Mutating a minibinder against bacterial ribosomal RNA small subunit methyltransferase I

Target sequence: MPGTLYLIATPIGNLGDMSPRAIETMKAVDVIACEDTRHTLKLLNHFGISKKLVSYHEHNESARAEELAAILAEGGSVGLVSDAGTPAINDPGLILVQKARSIGAEVISIPGPVAFVNAAIVSGLPTDSLFFGGFLPSKQGERRKRLAEIASIPATLVFYESPHRIGRSLADCLDILGDRTASVSRELTKIHEETLTGSLSGILEHILSANSRGEYVLVIDRDRSGRETRSGSSSLQERVAELEAAGHDNRAALKMAAKEHGLSRSEAYRQLQLSRPGDT

Starting binder sequence: SDEIAREVAARVRRAIDRRYGDGAVSLYVRGDGIIFKPHPADPRERREILAIFARFADEWERRRRRLRS

Here is the predicted structure of the unmutated complex.
């Protein structure tokens, strides 16, 4: 049976925050492929890991991919480590992933900094504007307050969440944000990975019925109803009107609403001109 | 705090501008989060820009967690 290719992202700047799963995976694989063997060796030495390293980069990718695929074909395991100072999702890694899949090897991505990029892309939600909020607060009161504060941001919302909290966090998302389209990605790297896309209510129902493992990336659409929470959740047009009613002049209201919607003032002004029904 | 988010945003902007030129992204600090807008429409270029942001966003999340403790 073919083996497993693990995609392992490394942290930027602080090795103490390397996930235990990434460390365990690096210890367990038969060989580690990396672009910069000197940098990766420093990483391995920091964690006390002794492992065979092979270089894998643009100039040797074809020959090296064949070598690593042979290891996978024999049932061996390969860790592909991306250098934090180099784009983690470059083309050489893609060639190895494609080759591993072609021989029936498992491809498992170990969660790290790029996990939210993969989750955002596979969600099918827009990536033209993203709000990255990190982990949601563990205390429900703080979590609900934060969700209310960001509900009106005109961006795809991206959070990390733990298996222990994902159910409660999804319930709060549903209650505060409404039943938006969303996606959850659980351990994108397992052969049985779930990228579940649907309504928040449907995703919550599924999560409550399933075993939880590893960390989740939660991707939630922006408000599309025009009837969202009043402060900051409304359409740009409604928000400007609310601010004007509160006593701000049009320029100030536009600036404030644009900032809340993640738009430049020119973008906001243009959207308002296109959306006004024949009045201005 | 907002100070860490602004520092990270500046570093992300410099890294992206160096490779893709001025105006390739817009970044805004909003409370304890970051709004990130990659402007190129090409899916591969957008993915690369997002990957650069992701590396700094993870550092920002770790630094933010330390301040909460």
């Amino acid at each position: 049976m073919p083996g497993t290719l693990y995609l392992i992202a490394t942290p930027i700047g602080n090795l103490g925050d390397m996930s235990p799963r990434a460390i365990e995976t690096m210890k367990a694989v038969d060989v580690i492929a990396c672009e910069d063997t000197r940098h990766t060796l420093k990483l391995l030495n920091h964690f006390g890991i002794s492992k065979k390293l092979v270089s894998y980069h643009e100039h040797n990718e074809s020959a090296r991919a064949e070598e690593l695929a042979a290891i996978l074909a024999e049932g061996g395991s390969v860790g592909l480590v991306s250098d934090a100072g180099t784009p983690a999702i470059n083309d050489p890694g893609l060639i190895l992933v494609q080759k591993a899949r072609s021989i029936g090897a498992e491809v498992i991505s170990i969660p790290g900094p790029v996990a939210f990029v993969n989750a955002a892309i596979v969600s099918g939600l827009p990536t033209d504007s993203l709000f990255f909020g990190g982990f949601l607060p563990s205390k429900q009161g703080e979590r609900r307050k934060r969700l209310a504060e960001i509900a009106s941001i005109p961006a795809t919302l991206v959070f990390y969440e733990s298996p222990h909290r994902i159910g409660r966090s999804l319930a709060d998302c549903l209650d505060i944000l409404g039943d938006r389209t969303a996606s959850v990605s659980r351990e994108l790297t397992k052969i049985h990975e779930e990228t579940l896309t649907g309504s928040l209510s449907g995703i919550l129902e599924h999560i409550l019925s399933a075993n939880s493992r590893g960390e989740y990336v939660l991707v939630i659409d922006r408000d599309r109803s025009g009837r969202e929470t009043r402060s900051g959740s409304s359409s740009l047009q409604e928000r400007v009107a609310e601010l004007e009613a509160a006593g701000h002049d049009n320029r100030a209201a536009l600036k404030m609403a644009a900032k809340e919607h993640g738009l430049s003032r020119s973008e906001a002004y243009r959207q308002l001109q296109l959306s006004r029904p024949g009045d201005t | 705090s907002d100070e860490i988010a602004r520092e990270v945003a500046a570093r992300v902007r410099r890294a992206i501008d160096r490779r893709y030129g001025d105006g390739a992204v817009s970044l805004y600090v909003r409370g304890d989060g970051i709004i990130f807008k990659p402007h190129p429409a090409d899916p591969r270029e957008r993915r690369e820009i997002l990957a650069i942001f992701a590396r700094f966003a993870d550092e920002w999340e770790r630094r933010r967690r330390r301040l909460r403790s």

Every structure and outcome here was computed, and none was measured.

Step 1, W60L, was annotated as a predicted gain in affinity. In the binder's second helix, W60 had packed against target F132, whereas leucine made no steady contact. The pose shifted and binder E61 settled against F132, so removing the bulky ring may have helped the helix seat itself. W60L was carried forward.

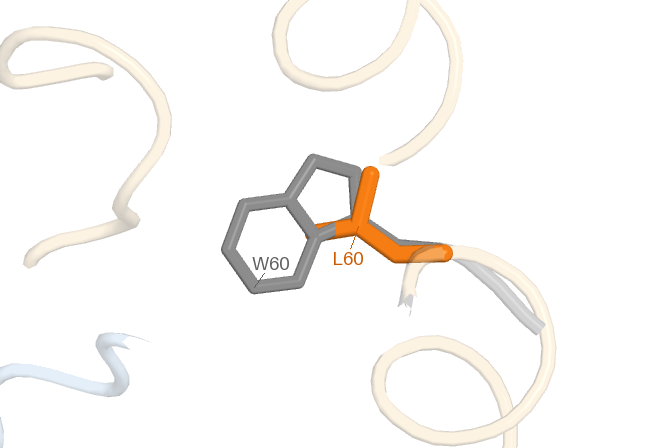
W60L in close-up, with the old side chain gray and the new one orange; target residues, blue in these views, are too distant to be drawn here. The close-ups each come from a single predicted structure, whose polar contacts are dashed; the discussion ignores those that don't recur across predictions.

For step 2, E3A/F36L/A54S, the model expected binding to fall sharply. E3, in the first helix, had no steady target contact. F36, in the second strand, had formed a backbone hydrogen bond with target L130, and A54, in the second helix, had rested on target F116. The variant could not be placed reliably. A polar serine may suit that greasy patch poorly, but the mutations could not be judged separately, and all were dropped.

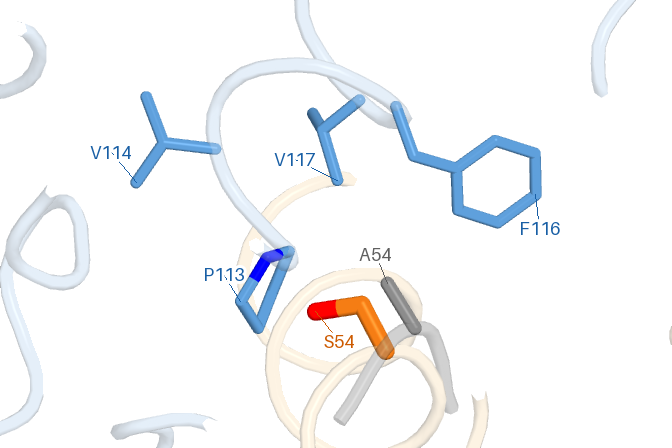
A54S with target P113, V114, F116 and V117.

Step 3, V29I/D58N/R62F, was predicted to give a better binder. I29, in the first strand, grazed target L274, a contact valine had lacked. In the second helix, N58 kept the aspartate's hydrogen bond to target Y160 and also packed against it, while neither R62 nor F62 had a steady partner. The pose shifted, and binder I35 left target I153. No single mutation could be credited, and all three joined the best design so far.

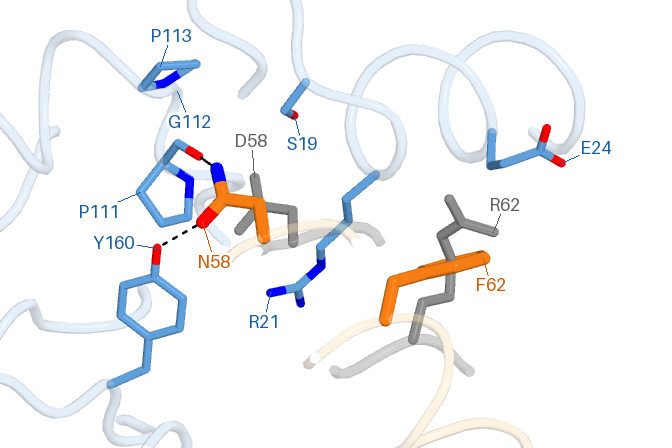
D58N and R62F with target S19, R21, E24, P111, G112, P113 and Y160.

Step 4, E61A, was annotated as neutral for predicted affinity. E61, in the second helix, had packed on target F132, G134, F135 and Y160 and hydrogen-bonded to the F135 backbone. Alanine lost that bond but still touched all three aromatic residues. In the shifted pose, binder I35 and L60 gained packing and binder R46 lost a hydrogen bond, so gains and losses may have cancelled. E61 was retained.

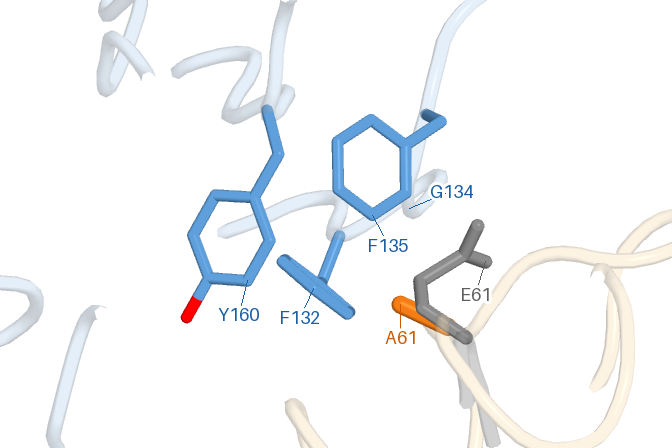
E61A with target F132, G134, F135 and Y160.

For step 5, F53W, the model expected a steep fall in binding. F53 had packed from the second helix against target F116 and F132, forming an aromatic cluster. With tryptophan, no dependable pose emerged, perhaps because the larger ring did not fit a space suited to phenylalanine. The mutation was discarded.

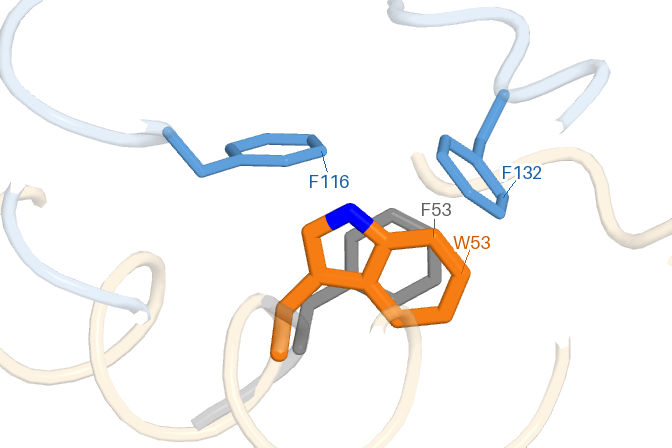
F53W with target F116 and F132.

Step 6, G33A, was predicted to give a much worse binder. G33, in the second strand, had lightly touched target F131, F132, G133 and R146, and the variant had no trustworthy placement. Even a methyl group may have crowded this close approach, or the strand may have needed backbone angles that favor glycine. G33 stayed.

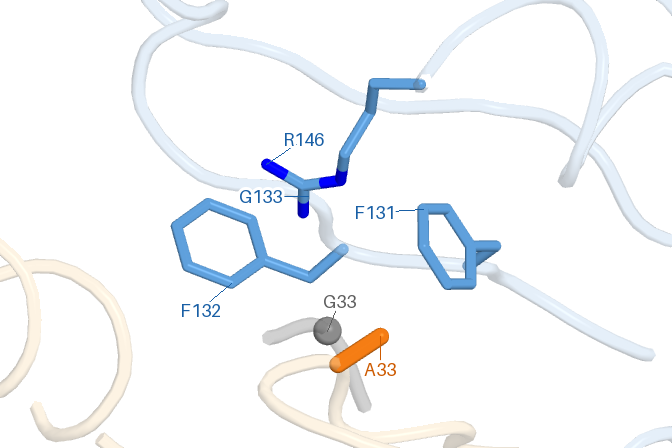
G33A with target F131, F132, G133 and R146.

Step 7, F53M, was annotated as a large predicted loss of affinity. Methionine offered a flexible hydrophobic chain in place of the ring against target F116 and F132, but the pose was again uncertain. Together with F53W, this suggested that the site needed phenylalanine's size and flat shape as well as its hydrophobicity. F53 stayed.

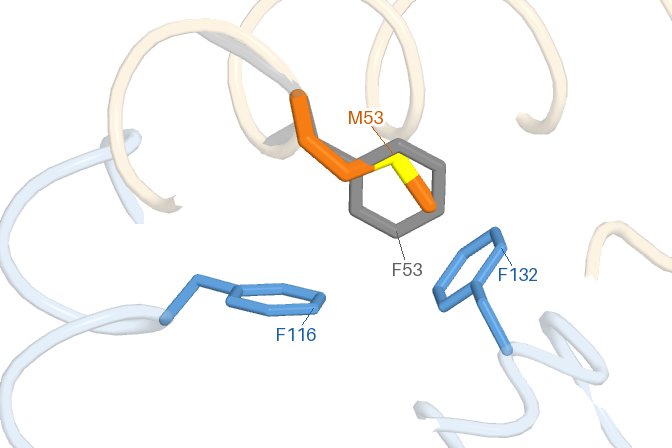
F53M with target F116 and F132.

For step 8, R46L, the model expected binding to rise. R46, in the second helix, had packed on and hydrogen-bonded to target T127, which leucine only brushed. As the pose shifted, binder R55 formed a salt bridge with target D17 and binder N58 packed on target I110, although binder L50 and E61 lost some packing. The benefit plausibly came from this resettling along the helix. R46L was carried forward.

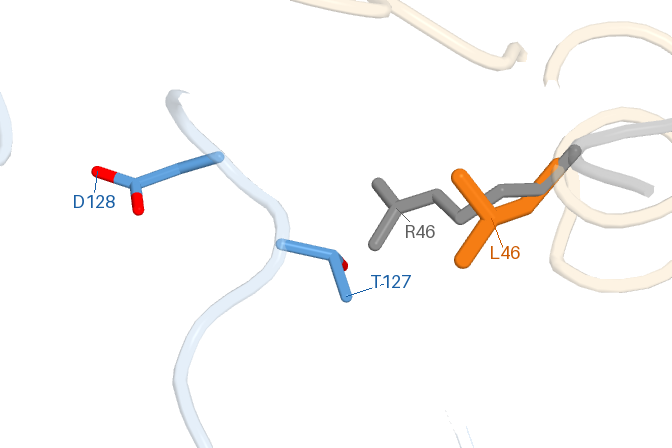
R46L with target T127 and D128.

Step 9, F36D, was predicted to give a far weaker binder. F36 had paired with target L130 through its backbone, and the aspartate variant found no convincing pose. Aspartate could in principle make the same bond, but it is charged and a poor strand former, so it may have unsettled the strand itself. F36 stayed.

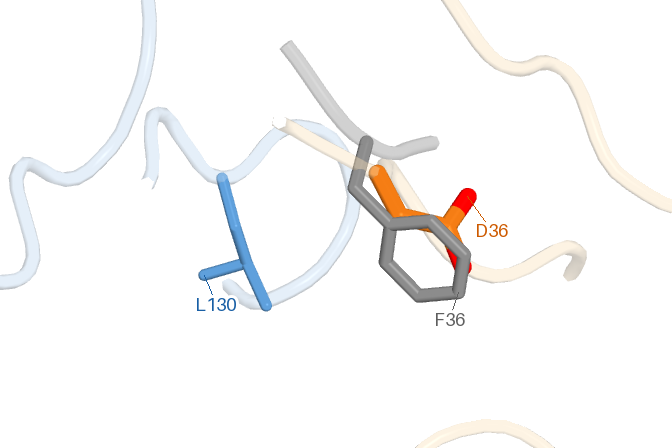
F36D with target L130.

Step 10, D32E/P38L/L46R, was annotated as a large drop in predicted affinity. E32, in a binder loop, preserved the salt bridge to target R146. P38, in the second strand, had only skimmed target T127 and D128, while leucine formed a backbone hydrogen bond with D128. The restored R46 also packed on D128. However, the pose shifted, separating binder L50 from target I121 and breaking the salt bridge from binder R55 to target D17. These losses may have outweighed the new contacts, and the set was dropped.

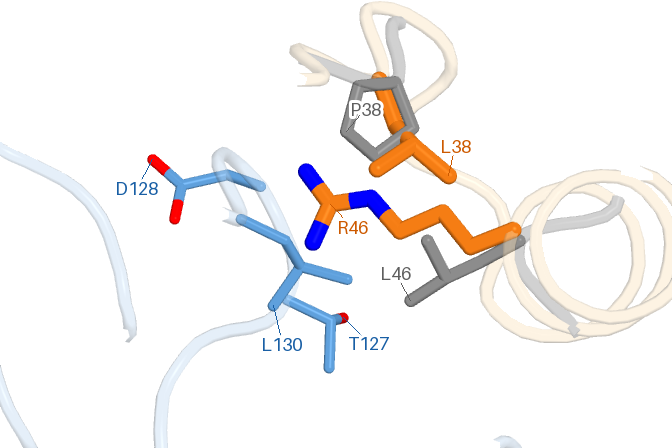
P38L and L46R with target T127, D128 and L130.

For step 11, F62A, the model expected binding to fall. In the best design so far, F62 had come to pack on target R21, I108 and I110. Alanine scarcely reached R21 and I110, and in the shifted pose binder E59 and E61 lost their respective contacts with those residues. A large hydrophobic group seemed to secure this end of the helix, and F62 was kept.

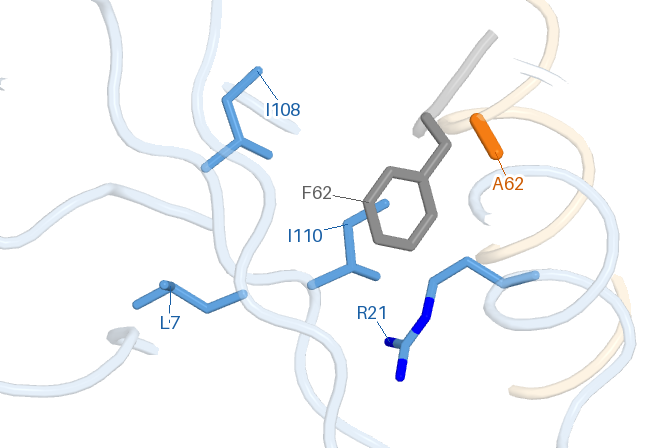
F62A with target L7, R21, I108 and I110.

Step 12, P38L alone, was predicted to give a much poorer binder. Proline's light contacts with target T127 and D128 gave way to a complex that could not be modelled with confidence. Such slight contacts did not explain the loss; proline's rigidity may have shaped the end of the strand. This mutation could have accounted for step 10 by itself, and it was discarded.

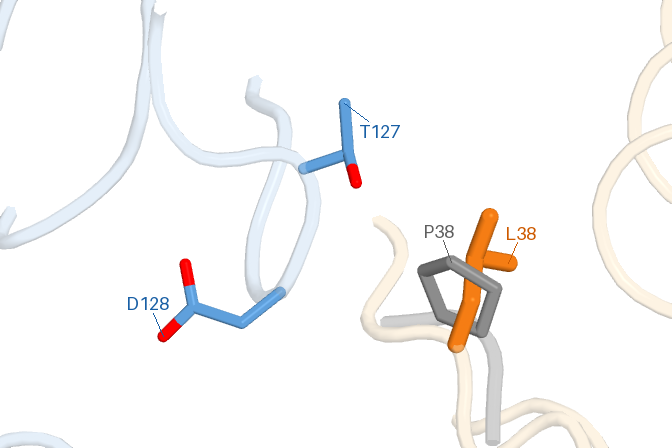
P38L with target T127 and D128.

Step 13, F36L/K37T/P38L, was annotated as strongly reducing predicted affinity. Along the second strand, L36 kept the backbone bond to target L130, T37 added a hydrogen bond to target S129 where lysine had only packed, and L38 bonded to the target D128 backbone. The pose shifted, and binder I35 replaced binder R30 against target F131. Binder N58 lost its packing on target I110 and its bond to the target P111 backbone. Extending the strand pairing may have displaced the helix, though P38L had been damaging even alone. None was kept.

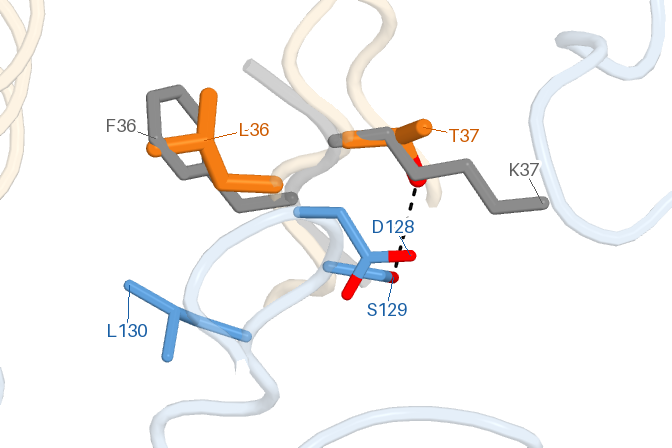
K37T and F36L with target D128, S129 and L130.

For step 14, F62R, the model expected weaker binding. The original arginine made no steady contact where phenylalanine had covered target R21, I108 and I110. In the shifted pose, binder E59 left R21, and binder E61 traded target I110 and F135 for F132. As with F62A, losing the hydrophobic ring was the likely cause, and a positive charge near R21 may have added to it. F62 stayed.

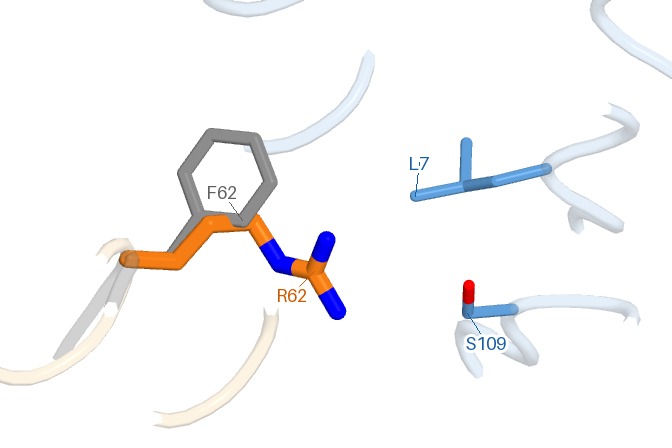
F62R with target L7 and S109.

Step 15, E61Q, was predicted to give a worse binder. Glutamine kept the packing on target G134 and F135 and the bond to the F135 backbone. However, the pose shifted, binder positions 58, 61 and 62 all left target I110, and binder E59 left target R21. Because alanine had been tolerated in an earlier design, a strict need for negative charge was doubtful, and the lost packing seemed the likelier explanation. E61 stayed.

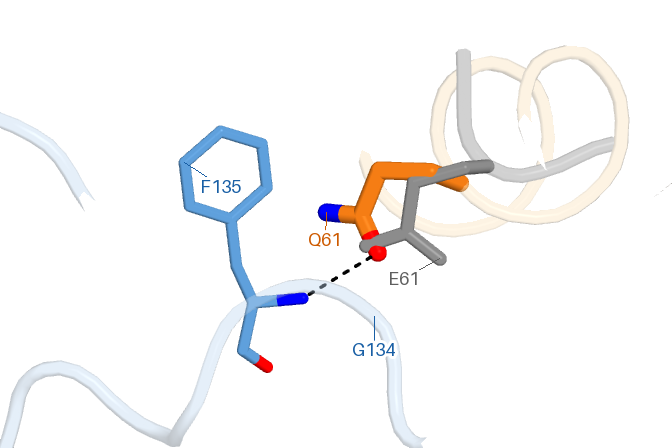
E61Q with target G134 and F135.

Step 16, F56Y, was annotated as leaving predicted affinity about the same. Neither ring at this second-helix position made steady contact with the target, which may explain why the added hydroxyl mattered little, although binder R55 lost its packing on target D17. The mutation was not adopted.

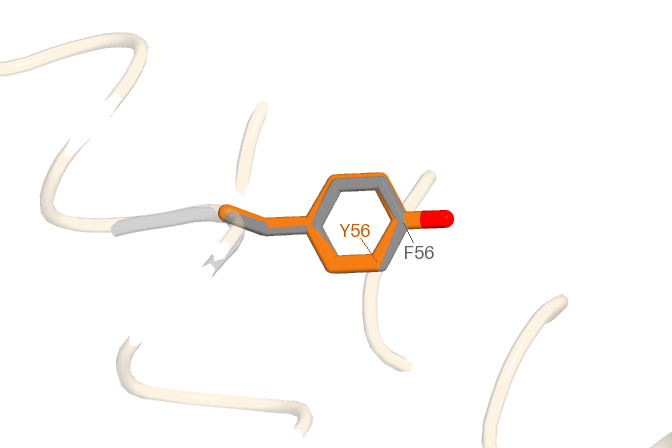
F56Y, with no target residue near enough to be drawn.

The best design overall came from step 8 and carried V29I/R46L/D58N/W60L/R62F. It was predicted to bind far better than the starting design, with a confidently modelled interface.

Final binder sequence: SDEIAREVAARVRRAIDRRYGDGAVSLYIRGDGIIFKPHPADPRELREILAIFARFANELEFRRRRLRS

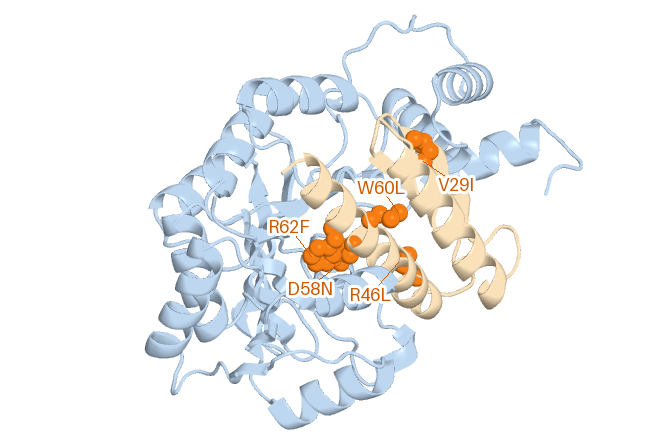
The final complex, with the target pale blue, the binder pale orange and side chains differing from the start as orange spheres.

The predictions favored a binder that paired a strand with the target and laid a helix beside it. Binder I34 and F36 bonded through their backbones to target F132 and L130, with an acidic D32 meeting target R146. On the helix, hydrophobic L50, aromatic F53 and small A54 and A57 covered target P113, F116, V117, I121 and F132. Polar residues flanked this patch: binder R47 bonded to target N118, R55 to D17, N58 to P111 and Y160, and E61 to F135. A large hydrophobic ring at binder position 62 suited target R21, I108 and I110, and leucine was preferred to the original residues at binder positions 46 and 60.

The predictions argued against enlarging binder G33, putting aspartate at 36, exchanging P38 for leucine, substituting F53 or F62, or placing glutamine at 61. Extra hydrogen bonds along the strand were no predicted advantage in variants whose helix lost its contacts.